# Substitutions in a Minibinder Against Thioredoxin-Dependent Peroxiredoxin

The target is thioredoxin-dependent peroxiredoxin, shown here as a sequence that may be one domain of the protein.

Target sequence: MALLDLFGGGAPAIHVGDRAPDFALPDRNGRTVRLGDYRGKKAVVLYFYPKDDTPGCTKEACAFRDQYQDLQDAGAEVIGVSSDGEEAHERFATKYKLPFVLVADRGGVVRKQYGVPATLGLLPGRVTFVIDRQGVVRHVFNSQFQATKHVAEAITALRAMEGAK

Starting binder sequence: SKLKLKLIVTIAAMLPIYKAIEAEYKRLKKEVEENPDPEKNKKLHKKYDEVEDIYINMGDYLKELIKKLAAQ

Modelled complex:
């Protein structure tokens, strides 16, 4: 399903097997979330999405919410990344009762660091990285329009990691 | 102006695809309404959810492109 990305300039720069770039970004409460703090402790499902509170991004966030217990049972935390600010994330998470972490990537610095392509070169892309407890990327899923498939892809990847233990 | 042209061309290319997705969404929605038990109709409900997802997200994307074009 990369067909709709043909106009958007390709795959993310971070691949399976790469060390996930570290970052420090504020959550919805202004507290610093550091990716590196999860090393040795939890896997991370790191998902980049275009914008808070659009119908599609809401559907994706609610799908992650509805599967959050399964993700936690697989040993993962979920971190959602957009360029919306902390207050917007707080409103979004409160409105839809989102239990996972949302971080404010103002200016798209971390998005650029991960090489998340703009869809069709025009708008922010939608990409999910599954990162293991050692900080290594185990799965990458890039799809702008199959937003809730990102959740299924993350769960499948996490379960494969557990089976390989 | 290159941005304006790219926006126009992209919207024009996406519209027929979006209309095809919309038609499939409406067809599936009607079938789901006639066969509402997801346990008895797993394949139908799964396809409906997948097409709805694409429909909503293509709609979001097109609205944003049109808004961006209008700002040019």
């Amino acid at each position: 399903m990369a067909l709709l990305d043909l106009f958007g300039g390709g795959a993310p720069a971070i691949h399976v097997g790469d060390r996930a770039p570290d970052f420090a970004l504020p959550d919805r409460n202004g507290r610093t979330v550091r990716l590196g703090d999860y090393r040795g402790k939890k896997a991370v499902v790191l998902y980049f999405y275009p914008k808070d509170d659009t119908p599609g991004c809401t559907k994706e966030a609610c799908a992650f919410r509805d599967q959050y217990q399964d993700l936690q049972d697989a040993g993962a935390e979920v971190i959602g990344v957009s360029s919306d600010g902390e207050e917007a994330h707080e409103r979004f998470a409160t409105k839809y009762k989102l239990p996972f972490v949302l971080v404010a990537d103002r200016g798209g610095v971390v998005r650029k660091q991960y090489g998340v392509p703009a869809t069709l070169g025009l708008l922010p892309g939608r990409v999910t990285f599954v990162i293991d407890r050692q900080g290594v990327v185990r799965h990458v899923f890039n799809s702008q329009f199959q937003a809730t498939k990102h959740v299924a892809e993350a769960i499948t990847a996490l379960r494969a990691m557990e089976g390989a233990k | 102006s290159k941005l304006k042209l790219k926006l126009i061309v992209t919207i024009a290319a996406m519209l027929p695809i979006y209309k095809a997705i919309e038609a499939e969404y409406k067809r599936l929605k009607k079938e789901v309404e006639e066969n509402p038990d997801p346990e008895k109709n797993k394949k139908l409900h799964k396809k409906y959810d997948e097409v709805e997802d694409i429909y909503i997200n293509m709609g979001d994307y097109l609205k944003e492109l049109i808004k961006k074009l209008a700002a040019q």

Every structure and every verdict on binding below was computed from a modelled interface; none was measured.

## Glutamate 33 to lysine

The first substitution changed glutamate 33 to lysine, late in the binder's helix 1. The mutant was predicted to bind about as well as the starting design, which therefore remained the working design.

Glu33 had no steady contact with the target, and neither did Lys33. Reversing a charge probably matters little where no target residue is near enough to feel it. The model also lost the contact between the binder's Met14 and the target's Phe145, without a predicted penalty.

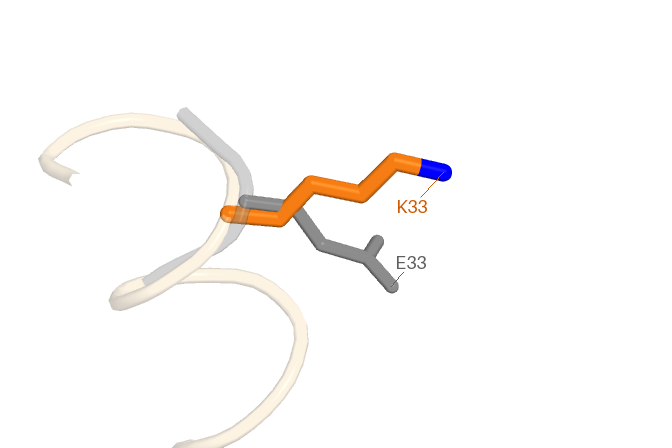
Glutamate 33 to lysine, with the old side chain in gray and the new one in orange; no target residue, which would be blue, is close enough to be drawn. Only one of the repeated predictions is pictured each time, with dashes for its possible hydrogen bonds; the text counts only contacts that most of the models share.

## Leucine 65 to glutamate

Leucine 65, near the end of helix 2, was replaced by glutamate. This mutant was predicted to bind much worse, and it was set aside.

In the working design, Leu65 lay against the target's Leu122 and Leu123. With Glu65, the model no longer settled on a trustworthy placement, so no new contacts can be read from it. The likely reason is polarity: a charged side chain is a poor partner for two leucines.

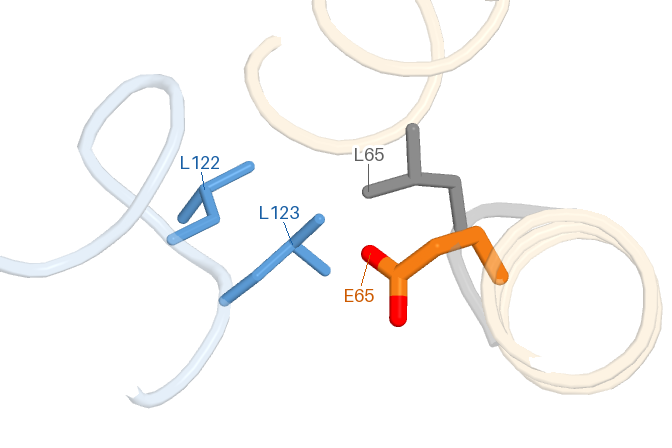
Leucine 65 to glutamate, shown with the target's Leu122 and Leu123.

## Methionine 14 to arginine

Here methionine 14, in helix 1, became arginine. The substitution was predicted to diminish binding severely, and the working design stayed as it was.

Met14 had rested against the target's Phe145, a nonpolar side chain meeting an aromatic one. Arg14 left the model without a reliable arrangement at the interface. Arginine's positive charge probably suits this greasy contact badly, though without a dependable model the details stay unknown.

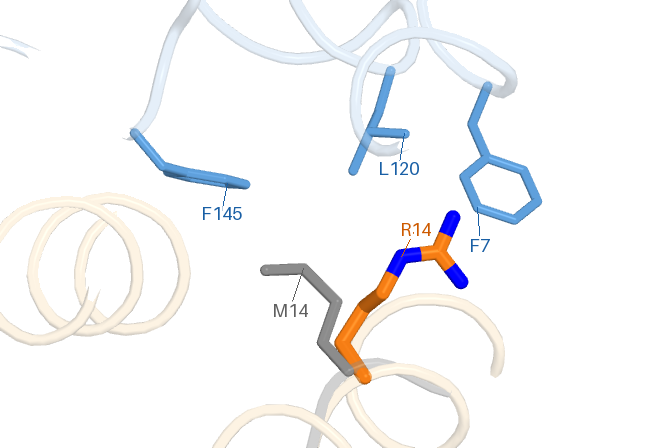
Methionine 14 to arginine, with the mutant laid onto the earlier design's pose, near the target's Phe7, Leu120 and Phe145.

## Leucine 3 to proline

Leucine 3, close to the start of helix 1, was changed to proline. The mutant was predicted to bind worse and was not kept.

Leu3 had only a marginal contact with the target's Leu122, and Pro3 had no steady one. The nearby Lys6 also lost its hydrogen bond to the backbone of Leu120. These small changes do not clearly account for the result. Proline often fits poorly within a helix, so the harm may have come through the binder's own shape.

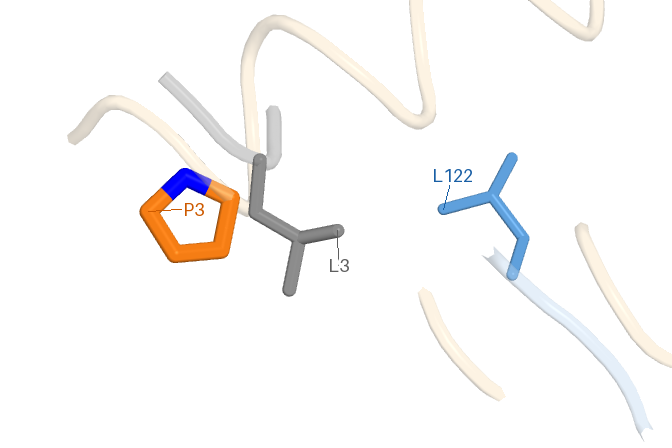
Leucine 3 to proline, beside the target's Leu122.

## Lysine 6 to methionine

At position 6 in helix 1, lysine gave way to methionine. Predicted binding was essentially unchanged, so the working design was retained.

Lys6 made a hydrogen bond to the backbone of the target's Leu120 and also lay along Leu122. Met6 kept the contact with Leu122 but could not replace the hydrogen bond. Elsewhere, the binder's Ile54 gained a contact with the target's Met1. Methionine's nonpolar side chain suits Leu122, which may have offset the lost polar contact.

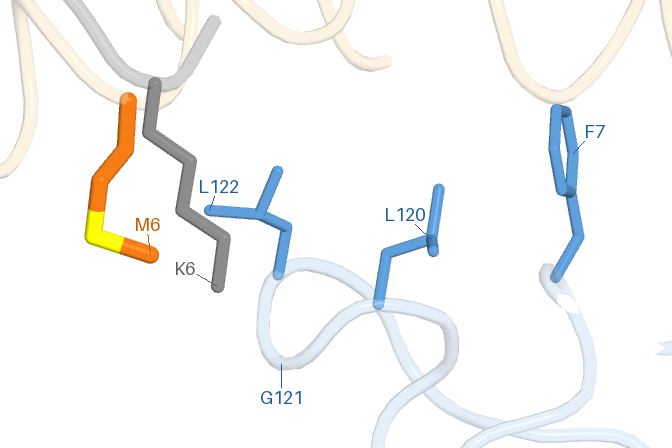
Lysine 6 to methionine, with the target's Phe7, Leu120, Gly121 and Leu122.

## Isoleucine 56 to alanine

Isoleucine 56, in helix 2, was cut back to alanine. The shortened side chain was predicted to bind worse, and the substitution was dropped.

Ile56 had been in contact with the target's Pro55 and Lys59. Ala56 lost Pro55 and kept only a faint touch on Lys59, while Met14 lost its contact with Phe145. Alanine is probably too small to fill the space that isoleucine occupied.

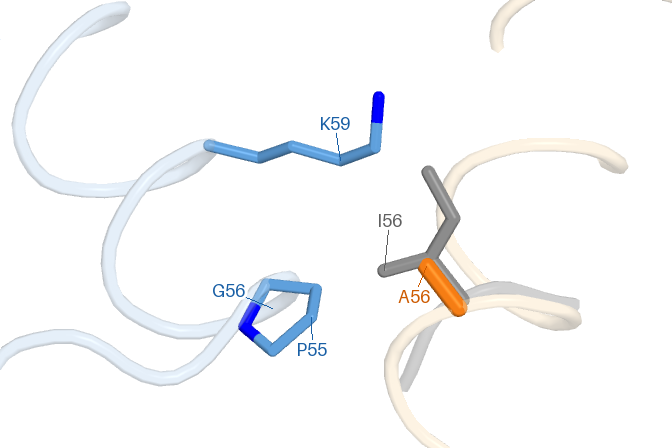
Isoleucine 56 to alanine, near the target's Pro55, Gly56 and Lys59.

## Glutamate 64 to lysine

Glutamate 64, toward the end of helix 2, was switched to lysine, reversing its charge. The mutant was predicted to bind worse; the working design did not change.

Glu64 had lain against the target's Leu123. The model with Lys64 gave no dependable view of what replaced that contact. The target's Lys51 is nearby, and a second positive charge there would be expected to repel it. That is a plausible reason for the decline, not one the model demonstrates.

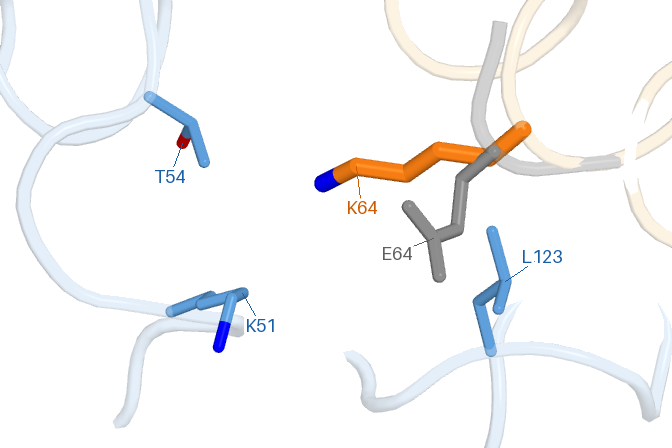
Glutamate 64 to lysine, with the target's Lys51, Thr54 and Leu123.

## Leucine 65 to glycine

Position 65 was tried again, this time with leucine changed to glycine. The mutant was predicted to bind about equally well, and the working design was kept.

Gly65 retained only a slight touch on Leu123, having lost the leucine's contact with Leu122. Other parts of the binder shifted: Leu3 now met Leu122, while Thr10 and Met14 met Leu120. Against that, Thr10 left Leu122, and the hydrogen bonds from Lys6 to the backbone of Leu120 and from Tyr61 to the backbone of Thr119 disappeared. The new nonpolar contacts may have compensated for the missing side chain.

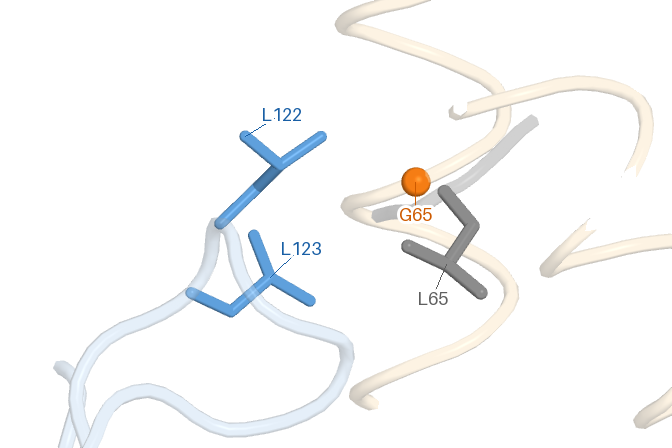
Leucine 65 to glycine, beside the target's Leu122 and Leu123.

## Glutamate 52 to glutamine

Glutamate 52, in helix 2, was replaced by glutamine, which is similar in size but uncharged. This was predicted to diminish binding, so the glutamate stayed.

Glu52 formed a salt bridge with the target's Lys59. Gln52 still reached that lysine, but through a hydrogen bond without the opposite charge. The binder's Asp60 also lost its hydrogen bond to the target's Thr54. Losing the charge attraction probably contributed, although the change at Asp60 may have played a part.

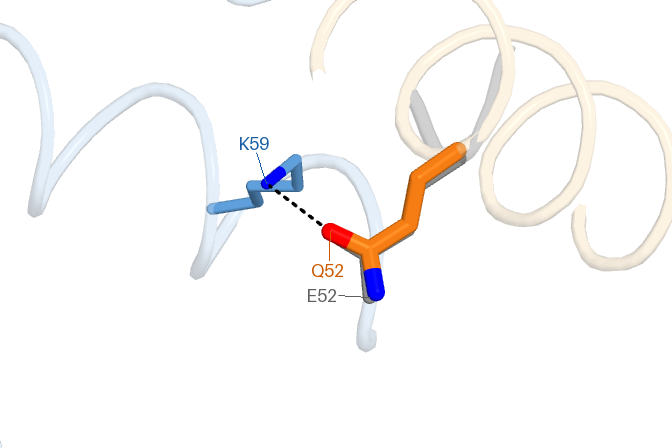
Glutamate 52 to glutamine, facing the target's Lys59.

## Lysine 6 to histidine

Lysine 6 was next changed to histidine. The model predicted little difference in binding, and the working design carried on unaltered.

His6 preserved both of the lysine's contacts: the hydrogen bond to the backbone of Leu120 and the packing against Leu122. Histidine can be polar and still offer a flat ring to a nonpolar neighbor, which fits the unchanged result.

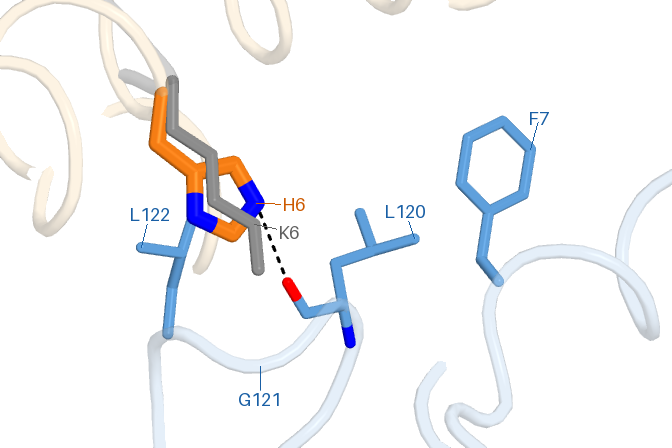
Lysine 6 to histidine, with the target's Phe7, Leu120, Gly121 and Leu122.

## Leucine 65 to tyrosine

A third substitution at position 65 turned leucine into tyrosine. The mutant was predicted to bind worse and was not carried forward.

On paper, Tyr65 gained contacts. It kept Leu122 and Leu123, added Leu120, and made a hydrogen bond to the backbone of Thr119. Yet Tyr61 lost its own hydrogen bond to that backbone, Lys6 lost the one to Leu120, and Leu7 came away from Leu122. Meanwhile Thr10 reached Leu120, Asn57 bonded to the backbone of Phe145, and Tyr61 met Pro50. Tyrosine's bulk may have displaced its neighbors at a net cost.

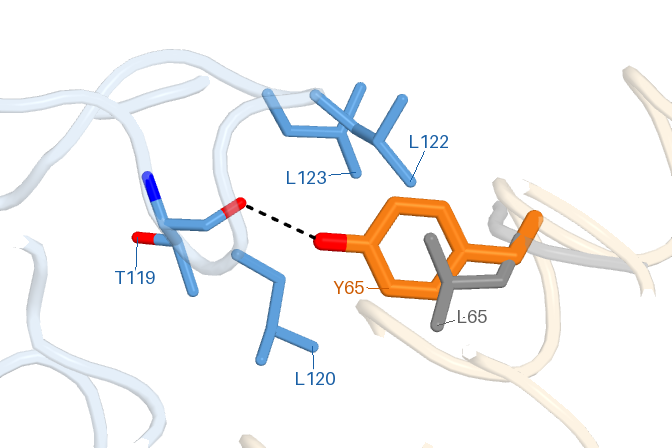
Leucine 65 to tyrosine, with the target's Thr119, Leu120, Leu122 and Leu123.

## Leucine 7 to isoleucine

Leucine 7, in helix 1, became isoleucine, a side chain of the same size but a different shape. The mutant was predicted to bind better, and it became the new working design.

Both Leu7 and Ile7 lay against the target's Leu122, so the key contact was nonpolar before and after. Lys6 lost its hydrogen bond to the backbone of Leu120 in this model. The listed contacts therefore do not explain the improvement.

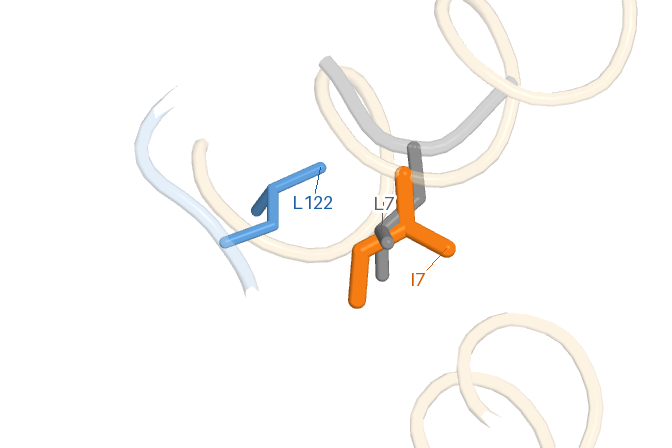
Leucine 7 to isoleucine, against the target's Leu122.

## Isoleucine 54 to arginine

With Ile7 in place, isoleucine 54 in helix 2 was changed to arginine. Predicted binding stayed about level, and the working design kept its isoleucine.

Ile54 touched the target's Leu4, Phe145 and Gln146. Arg54 gave up Leu4 but still lay against the other two, and it added a hydrogen bond to Gln146. The backbones of Arg54 and Phe145 were also hydrogen-bonded. The new polar contacts may have balanced the lost nonpolar one.

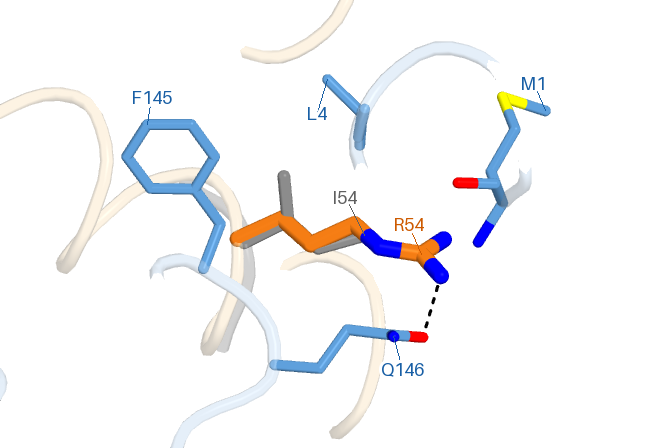
Isoleucine 54 to arginine, near the target's Met1, Leu4, Phe145 and Gln146.

## Aspartate 60 to leucine

Aspartate 60, in helix 2, was replaced by leucine. The mutant was predicted to bind much worse, and the aspartate was retained.

Asp60 had made hydrogen bonds to Thr54 and to the backbone of Gly56, while also resting against Pro55. The model with Leu60 offered no placement firm enough to interpret. Leucine's side chain cannot form hydrogen bonds, which probably left the target's polar groups unsatisfied.

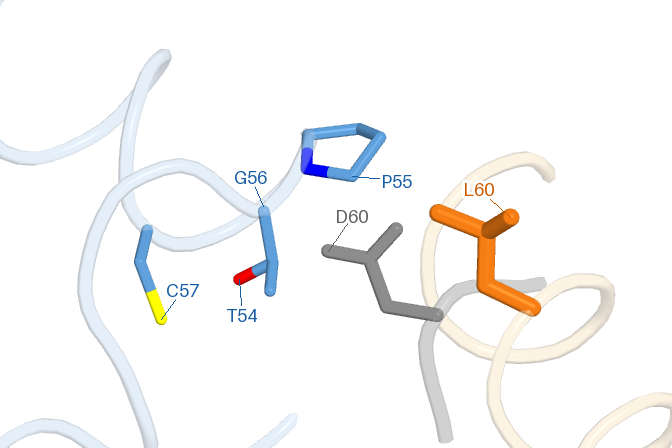
Aspartate 60 to leucine, with the target's Thr54, Pro55, Gly56 and Cys57.

## Tyrosine 61 to phenylalanine

Tyrosine 61, in helix 2, became phenylalanine, which removes a hydroxyl and keeps the ring. The substitution was predicted to boost binding, and the mutant took over as the working design.

Tyr61 had packed among Thr119, Leu120, Leu123, Gln144 and Phe145, with a hydrogen bond to the backbone of Thr119. Phe61 kept all of that packing and lost only the hydrogen bond. Ile56 also lost its contact with Lys59. A fully nonpolar ring may simply suit these largely nonpolar surroundings better.

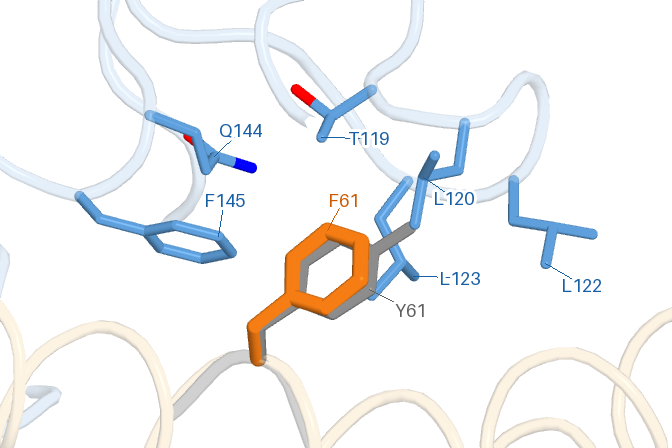
Tyrosine 61 to phenylalanine, with the target's Thr119, Leu120, Leu122, Leu123, Gln144 and Phe145.

## Aspartate 53 to proline

Aspartate 53, in helix 2, was changed to proline. The mutant was predicted to bind worse, leaving the working design in place.

Asp53 had touched Lys59, Gln146, Ala147 and Thr148, with hydrogen bonds to the side chain of Thr148 and to the backbones of Ala147 and Thr148. Pro53 kept only packing against Thr148. Glu52 and Ile56 gained contacts with Lys59, but these evidently did not make up the difference. Proline's side chain has neither charge nor hydrogen-bonding ability, a likely reason for the loss.

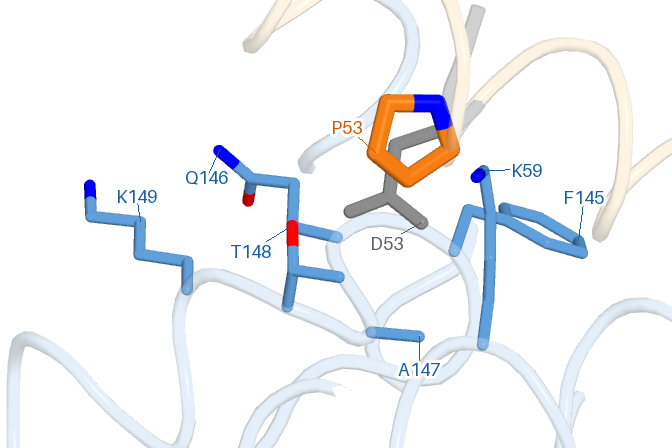
Aspartate 53 to proline, with the target's Lys59, Phe145, Gln146, Ala147, Thr148 and Lys149.

## The final design

The best design overall carries two substitutions, leucine 7 to isoleucine and tyrosine 61 to phenylalanine. It was predicted to bind much better than the starting design.

Final binder sequence: SKLKLKIIVTIAAMLPIYKAIEAEYKRLKKEVEENPDPEKNKKLHKKYDEVEDIYINMGDFLKELIKKLAAQ

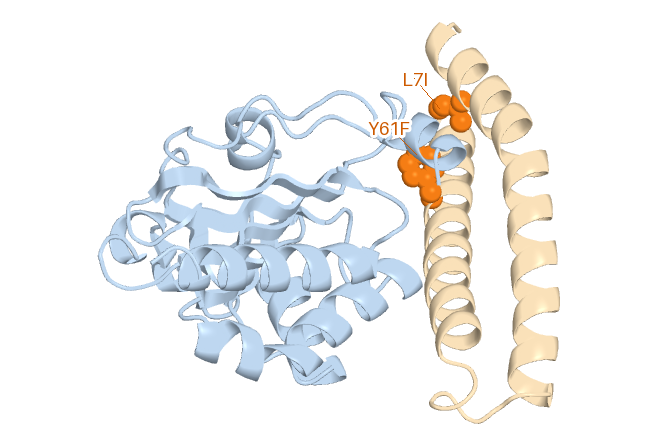
The whole final complex, with the target in pale blue, the binder in pale orange, and the side chains that differ from the start as orange spheres.

## What this target wants from a binder

The predictions favor a binder that matches two kinds of surface. Against the target's leucines 120, 122 and 123 and its Phe145, they favor nonpolar side chains: isoleucine at position 7 and phenylalanine at 61. Methionine at 14 is favored over arginine. At 65, leucine or glycine is tolerated, tyrosine is less favorable, and glutamate is worst. Isoleucine at 56 appears to need its size beside Pro55.

Around Lys59, Thr54 and the stretch from Ala147 to Thr148, they favor acidic side chains: glutamate at 52, and aspartate at 53 and 60, where the hydrogen bonds look important. Glutamate at 64 is also preferred to lysine, and in the final model it forms a salt bridge with Lys51.

Positions 6, 33 and 54 look more forgiving, at least for the changes tried. The main things to avoid are charge among the leucines, added positive charge near Lys51, and proline at positions 3 and 53. A longer list of contacts is no guarantee either, as tyrosine 65 showed. Several mutants also changed contacts away from the substituted residue, so these reasons remain inferences.